# Side-chain swaps in a nanobody against a DUF2188 protein

The target is a DUF2188 domain-containing protein from Comamonadaceae.

Target sequence: MTQPIELTIEEPLPGAFVWRLLETDAQGASPRILRSAYDASENYETALSAGQRALQSEIRQRTSVKSVKANA

Starting nanobody, numbered sequentially along the chain: QVQLVETGGGLVQPGGSLRLSCTASGFPVSKDWMNWVRQAPGKGLEWLSRIIPDEGKKKYADSVKGRFTISRDNAKNTLYLQMNSLQPDDTAVYFCARLGFGRDPYSNWSISWGQGTQVTVSS

Here is the predicted structure of the unmutated complex.
Amino acid sequence: MTQPIELTIEEPLPGAFVWRLLETDAQGASPRILRSAYDASENYETALSAGQRALQSEIRQRTSVKSVKANA
Amino acid sequence: QVQLVETGGGLVQPGGSLRLSCTASGFPVSKDWMNWVRQAPGKGLEWLSRIIPDEGKKKYADSVKGRFTISRDNAKNTLYLQMNSLQPDDTAVYFCARLGFGRDPYSNWSISWGQGTQVTVSS
Repeated sequence: MTQPIELTIEEPLPGAFVWRLLETDAQGASPRILRSAYDASENYETALSAGQRALQSEIRQRTSVKSVKANA
Repeated sequence: QVQLVETGGGLVQPGGSLRLSCTASGFPVSKDWMNWVRQAPGKGLEWLSRIIPDEGKKKYADSVKGRFTISRDNAKNTLYLQMNSLQPDDTAVYFCARLGFGRDPYSNWSISWGQGTQVTVSS
């Protein structure tokens, strides 16, 4: 991985939990939103699980692209 | 353009009732998390109630449970807060708040607020 992807869980209103995936630039300065939740969860653990699945999906997608390039 | 406009505030005596309305445009109220929040003079924001998308499950803060009722009318695209047994402590600016989600690949969740409506409970 060339840059870290961070998962955050936010509670913009009480009892509504949402996730975001953030990536910092090459200088590690300003984070950018890669993906955001399409819905809220009523508890932290549900939002965390959904965000963790999104994070793993993003990591796998990036690894698969690099693997294909290496085989070509 | 998302807009939220609260109406129905005013002066009411202790023990009285009011119904607040929040008319929404730019999105269907049935599809987002809709909330009522208030701010009493010199205090922070206090979340009061929410109604979730579609099936419309409702939740209330303990301070208003049994006295306040959240509801919506999807045909009029309007959110309501029925307030009964009002007391001076309920004096505040009342806001409608939306937690909204996009469906295109660049959308982000966001919070939208109305301008608020004043409720004053006084003798």

All structures and binding effects described here are computed, not measured.

Step 1. The K59H variant is predicted to bring no real gain or loss. In the binder's CDR2, Lys59 has no lasting contact with the target, whereas histidine rests against target Glu42. Binder Arg50 meanwhile trades its salt bridge to Glu42 for a hydrogen bond to the backbone of target Gly15. These changes may cancel, and the starting design remains the baseline.

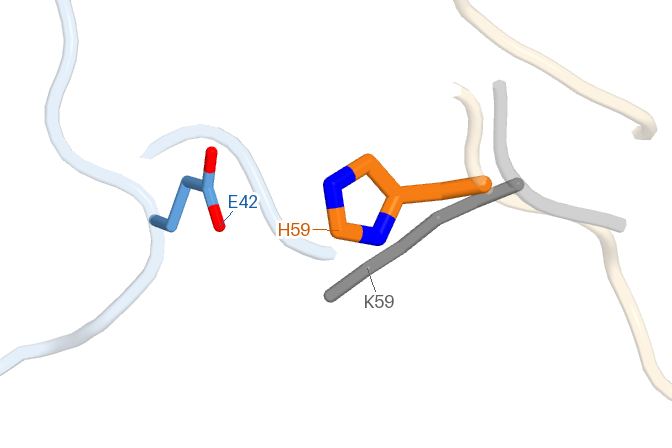
K59H beside target Glu42, with the old side chain in gray, the new one in orange and the target in blue. Here and below, any dashes link polar atoms that lie close in one sampled model; the text follows the consensus of the predictions, so the two can differ.

Step 2. In our computational screen, L99R is predicted to weaken binding greatly. Leu99, in the binder's CDR3, lies against target Pro12, and the arginine variant cannot be placed reliably on the target. A long, charged side chain probably suits this nonpolar contact poorly.

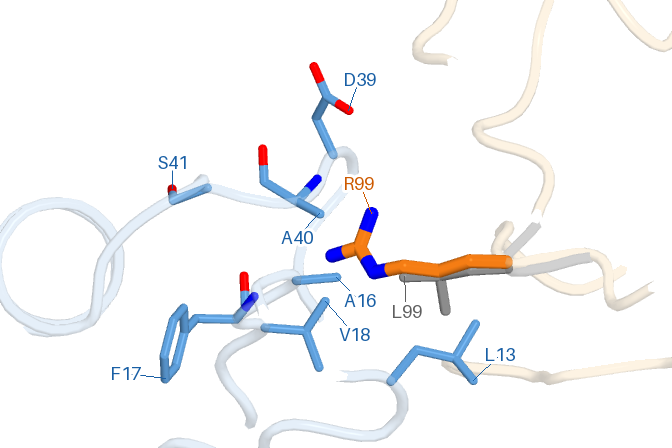
L99R laid onto the earlier design's pose, near target Leu13, Ala16, Val18 and Asp39.

Step 3. In the I52E variant, the binder's predicted hold on the target is about the same. Ile52 of CDR2 only grazes target Glu42, and glutamate finds no steady partner. Binder Trp33 loses its contact with Glu42, and binder Asn108 its hydrogen bond to target Ser36, at little apparent cost. The swap is not kept.

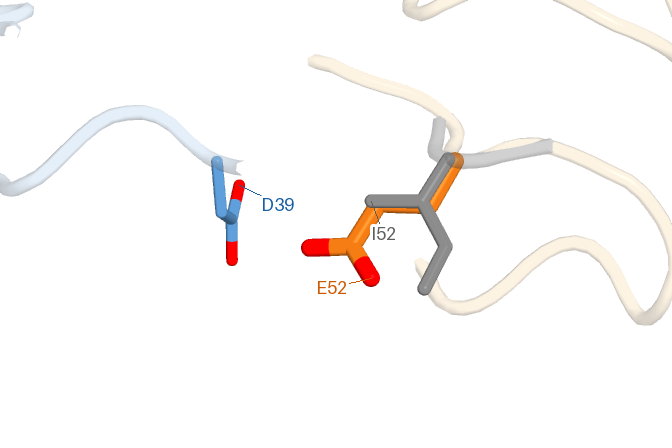
I52E near target Asp39, with the old binder laid onto the new pose.

Step 4. The W33N variant comes out roughly even in predicted binding. Trp33 of CDR1 covers target Ala16, Ala40 and Glu42 and hydrogen-bonds to Asp39, while the smaller asparagine just reaches Ala40. Binder Lys59 takes over from Arg50 and Lys57 in pairing with target Glu42. The contacts do not explain why so much packing is dispensable, and the baseline stays.

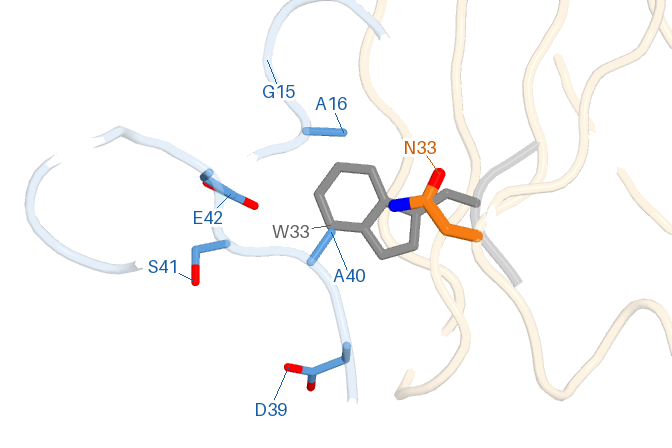
W33N with target Ala16, Asp39, Ala40 and Glu42.

Step 5. The screen predicts that F101H leaves binding essentially unchanged. Phe101 of CDR3 spans target Val18 and the loop from Ala37 to Ala40, of which histidine retains only Tyr38. New contacts may compensate: binder Trp33 meets target Ser41, and the backbones of binder Ser107 and Trp109 hydrogen-bond to target Ser36. The baseline keeps phenylalanine.

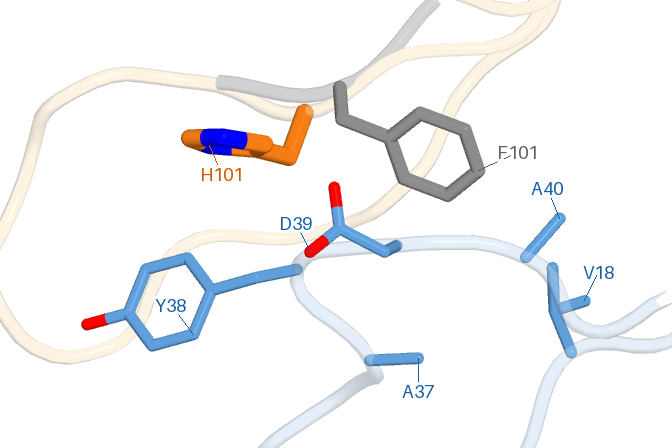
F101H with target Val18 and Ala37 through Ala40.

Step 6. In the W109H variant, the binder's modelled hold is weaker. Trp109 of CDR3 lies across target Pro12 and the strand residues Glu10, Val18 and Arg20. With histidine, no dependable binding arrangement emerges, which suggests that a small, polar ring cannot replace the broad indole on this surface.

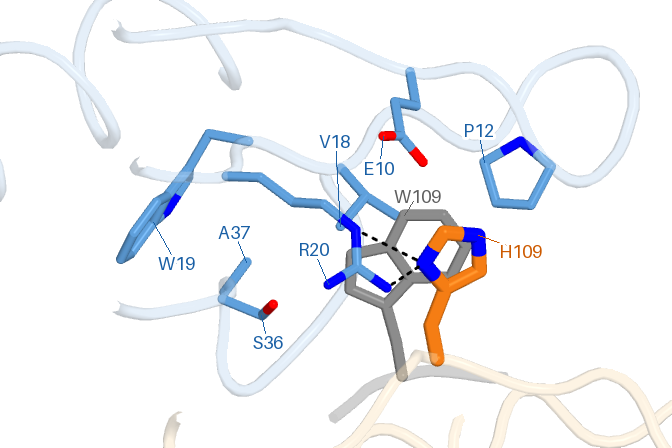
W109H with target Glu10, Pro12, Val18 and Arg20.

Step 7. The R50L variant is expected to bind about as well as the baseline, and is not adopted. Arg50 of CDR2 hydrogen-bonds to the backbone of target Pro14, touches Gly15 and forms a salt bridge with Glu42. Leucine keeps only the Gly15 contact, and binder Asn108 lets go of target Ser36. Neighbors may fill in, since binder Asn35 now bonds to the Pro14 backbone and binder Lys57 leans on Glu42.

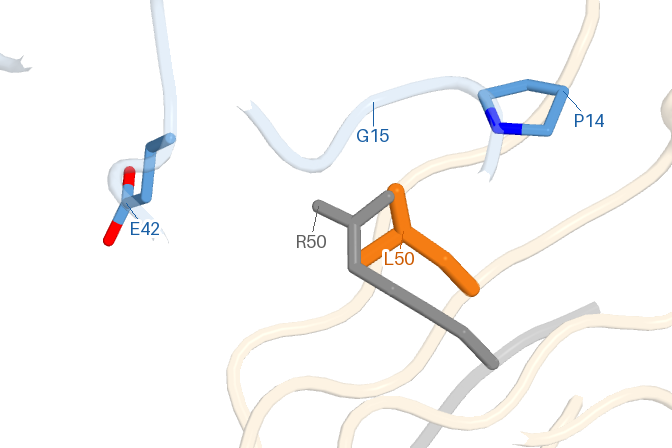
R50L with target Pro14, Gly15 and Glu42.

Step 8. In the screen, P105E is predicted to strengthen binding, and the variant becomes the baseline. Pro105 of CDR3 has no steady partner. Glutamate lies against target Trp19, Arg35 and Tyr38, forms a salt bridge with Arg35 and makes a backbone-to-backbone hydrogen bond with Ser36. The gain may come from the new side chain, from removing proline, which restricts the backbone and lacks an amide hydrogen, or from both.

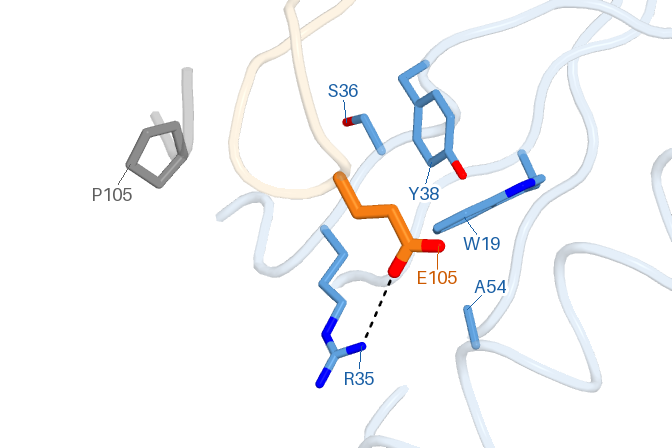
P105E near target Trp19, Arg35, Ser36 and Tyr38, with the old binder laid onto the new pose.

Step 9. The F101Y variant is predicted to bind far worse, and is dropped. Binder Phe101 sits against target Val18 and Ala37 through Ala40, and one added hydroxyl leaves the model without a credible complex. Since the smaller, polar histidine is tolerated on the earlier baseline, lack of room at the ring's tip is a likelier cause than polarity alone.

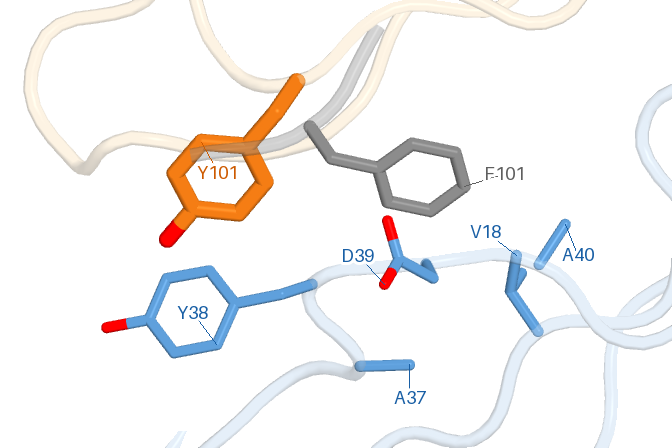
F101Y with target Val18 and Ala37 through Ala40.

Step 10. In the I111V variant, the binder's predicted hold is stronger, and the swap joins P105E in the baseline. Ile111 of CDR3 presses on target Pro12 and Leu13, whereas valine, one carbon smaller, only brushes them. Binder Ala97 now reaches Leu13, so the trimmed side chain may let this target loop settle more comfortably against the binder.

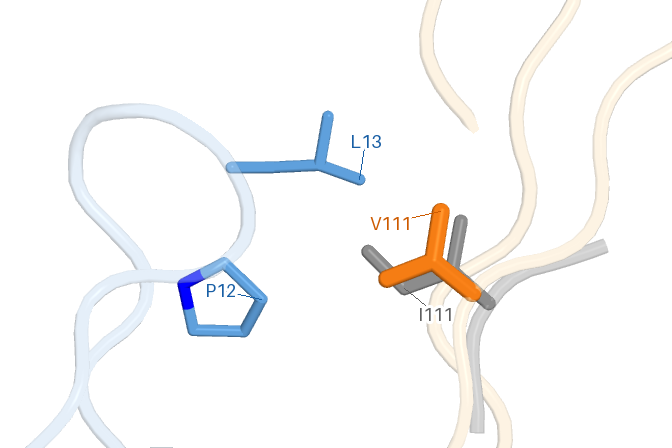
I111V with target Pro12 and Leu13.

Step 11. In our screen, E105W is predicted to weaken binding. Binder Glu105 engages target Trp19, Arg35, Ser36 and Tyr38, but tryptophan merely skims Tyr38. Binder Tyr106 and Trp109 also lose target Arg35 and Ala37, respectively, and new contacts from binder Trp33 to target Asp39 and Ser41 do not make up the difference. The bulky, rigid ring seems a poor fit here.

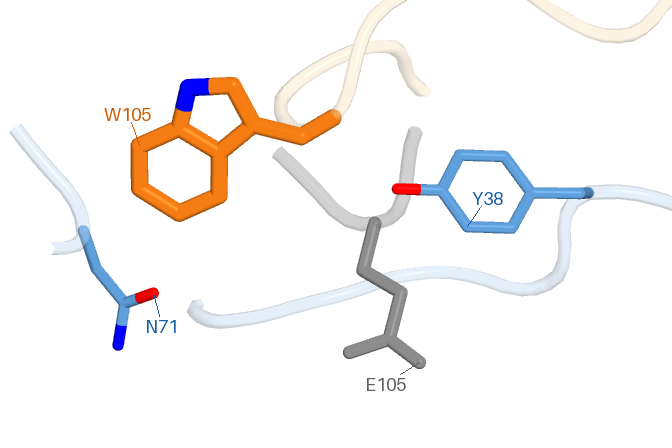
E105W near target Tyr38 and Asn71, with the old binder laid onto the new pose.

Step 12. With N108D, the binder's computed hold on the target is stronger, and the swap is carried forward. In the preceding baseline, Asn108 of CDR3 touches target Ile33 and hydrogen-bonds to Ser36. Aspartate keeps that bond and forms a salt bridge with target Arg20. Adding a complementary charge at nearly constant size apparently outweighs what binder Trp109 gives up, a backbone hydrogen bond to Arg20 and contact with target Ala37.

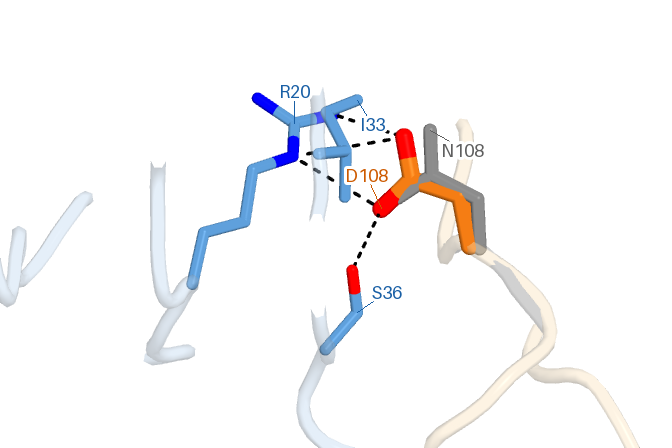
N108D with target Arg20, Ile33 and Ser36.

Step 13. The E105K variant shows no clear predicted gain or loss, so glutamate stays. Lysine at binder position 105 still lies along target Arg35 but loses the salt bridge and the contacts with Trp19, Ser36 and Tyr38. Binder Tyr106 also parts from Arg35. Tolerance of a reversed charge argues against crediting step 8 to the salt bridge alone. A flexible, polar residue, unlike proline or tryptophan, may be what counts.

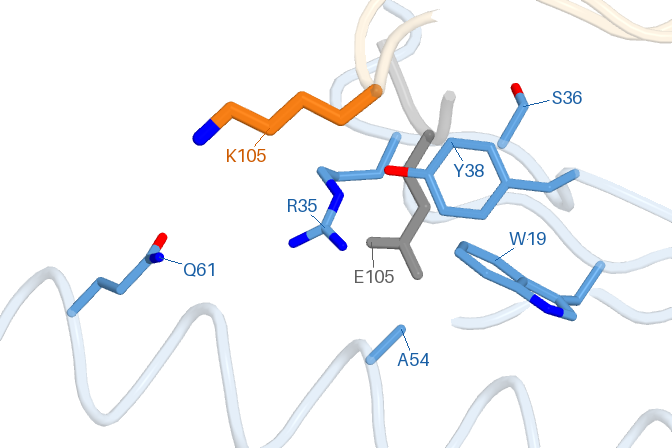
E105K with target Trp19, Arg35, Ser36 and Tyr38.

Step 14. The screen predicts that L99A weakens binding severely. Alanine removes most of the side chain that binder Leu99 sets against target Pro12, and no trustworthy complex results. Taken with L99R, this suggests that the position needs both nonpolar character and enough bulk to fill the space.

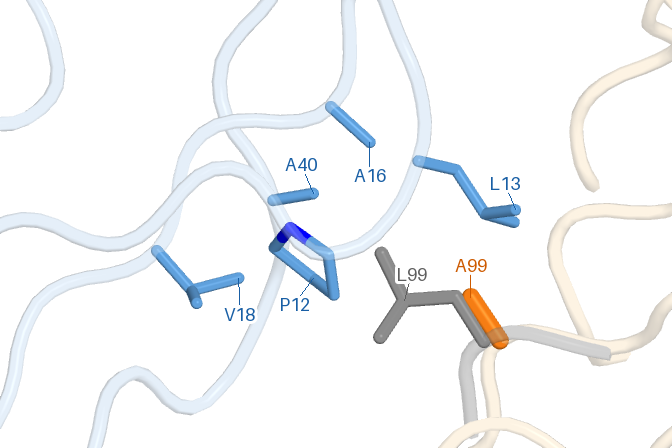
L99A with target Pro12, Leu13, Ala16 and Val18.

Step 15. In the D104N variant, the binder's expected hold is practically unchanged. Aspartate and asparagine at this CDR3 position both make only glancing contact with target Ser36 and Tyr38. The charge appears to contribute little, and the baseline stands.

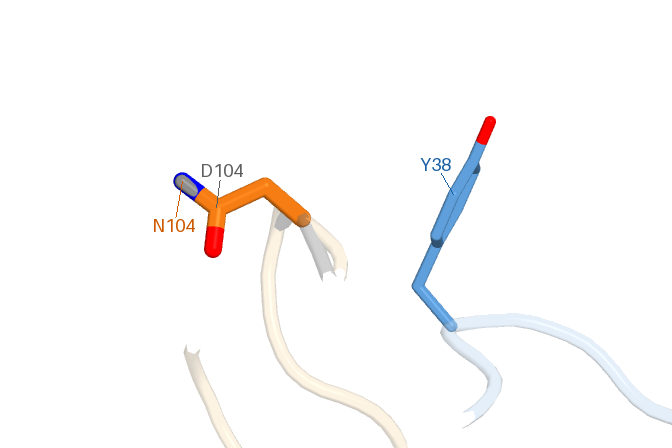
D104N beside target Tyr38.

Step 16. The Y106D variant is about level with the baseline in predicted binding, and is not kept. Tyr106 of CDR3 rests on target Arg35, but aspartate makes no lasting contact despite its complementary charge. Binder Glu105 loses its packing against target Trp19 and Arg35 and its backbone bond to Ser36, while binder Arg50 gains a bond to the backbone of target Gly15. Packing around Arg35 again seems negotiable.

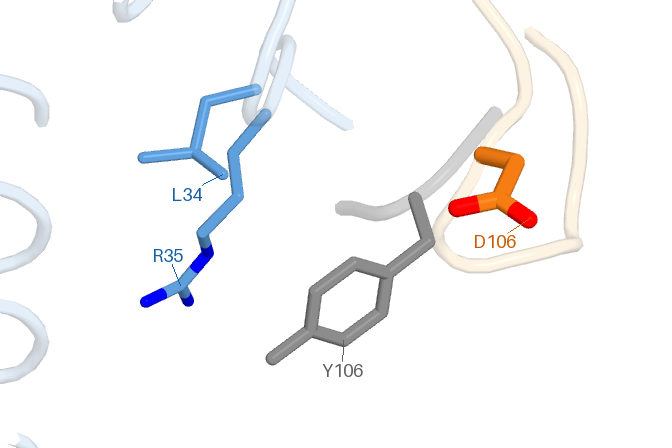
Y106D with target Leu34 and Arg35.

Step 17. In the screen, D108V is predicted to weaken binding. Valine touches target Ile33 but cannot reproduce binder Asp108's salt bridge to Arg20 or hydrogen bond to Ser36. Binder Trp109 regains its backbone bond to Arg20, and binder Glu105 loses contact with target Trp19. Aspartate thus outperforms both asparagine and valine, which points to the value of its charge.

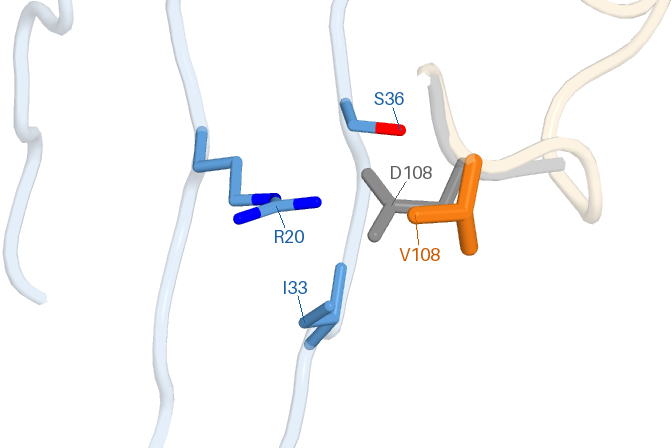
D108V with target Arg20, Ile33 and Ser36.

Step 18. In the D104E variant, the binder's modelled hold is much the same, and the baseline is retained. The longer glutamate loses binder Asp104's light touch on target Ser36 and Tyr38. Binder Glu105 sheds the same contacts as in step 16, while binder Asp108 gains packing against Ser36. Position 104 appears peripheral with all three side chains.

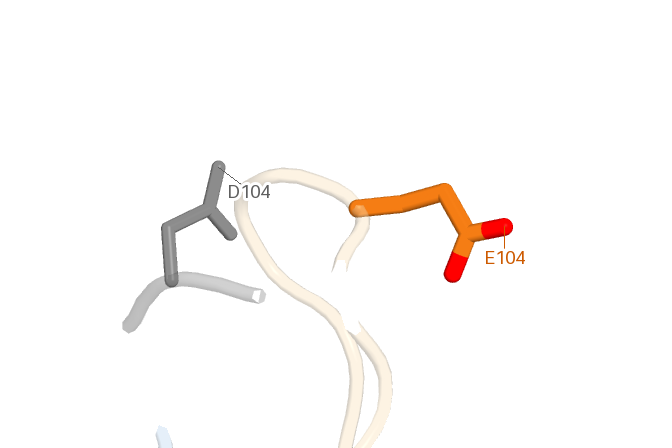
D104E with the old binder laid onto the new pose and no target residue close enough to be drawn.

The best design of the series is P105E/I111V/N108D. It is predicted to bind far better than the start, and its interface is modelled with moderate confidence.

Final sequence: QVQLVETGGGLVQPGGSLRLSCTASGFPVSKDWMNWVRQAPGKGLEWLSRIIPDEGKKKYADSVKGRFTISRDNAKNTLYLQMNSLQPDDTAVYFCARLGFGRDEYSDWSVSWGQGTQVTVSS

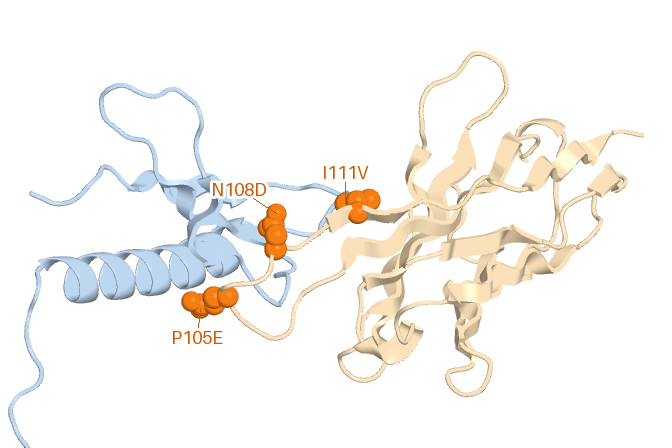
The whole final complex, with the target in pale blue, the binder in pale orange and the side chains of P105E/I111V/N108D as orange spheres.

The predictions favor a binder whose CDR3 lays closely fitted nonpolar side chains over target Pro12, Val18 and the loop around Tyr38. That means leucine at binder position 99, tryptophan at 109 and a ring no larger than phenylalanine at 101, with valine preferred to isoleucine at 111. Beside this core, they favor aspartate at binder position 108, facing target Arg20 and Ser36, and a flexible, polar residue at 105, near target Arg35, where glutamate and lysine fare alike.

Binder positions 33, 50, 52, 59, 104 and 106 tolerate the single swaps tried, even where contacts are lost. The changes to avoid, on these predictions, are arginine or alanine at 99, tyrosine at 101, histidine at 109, valine at 108, and proline or tryptophan at 105.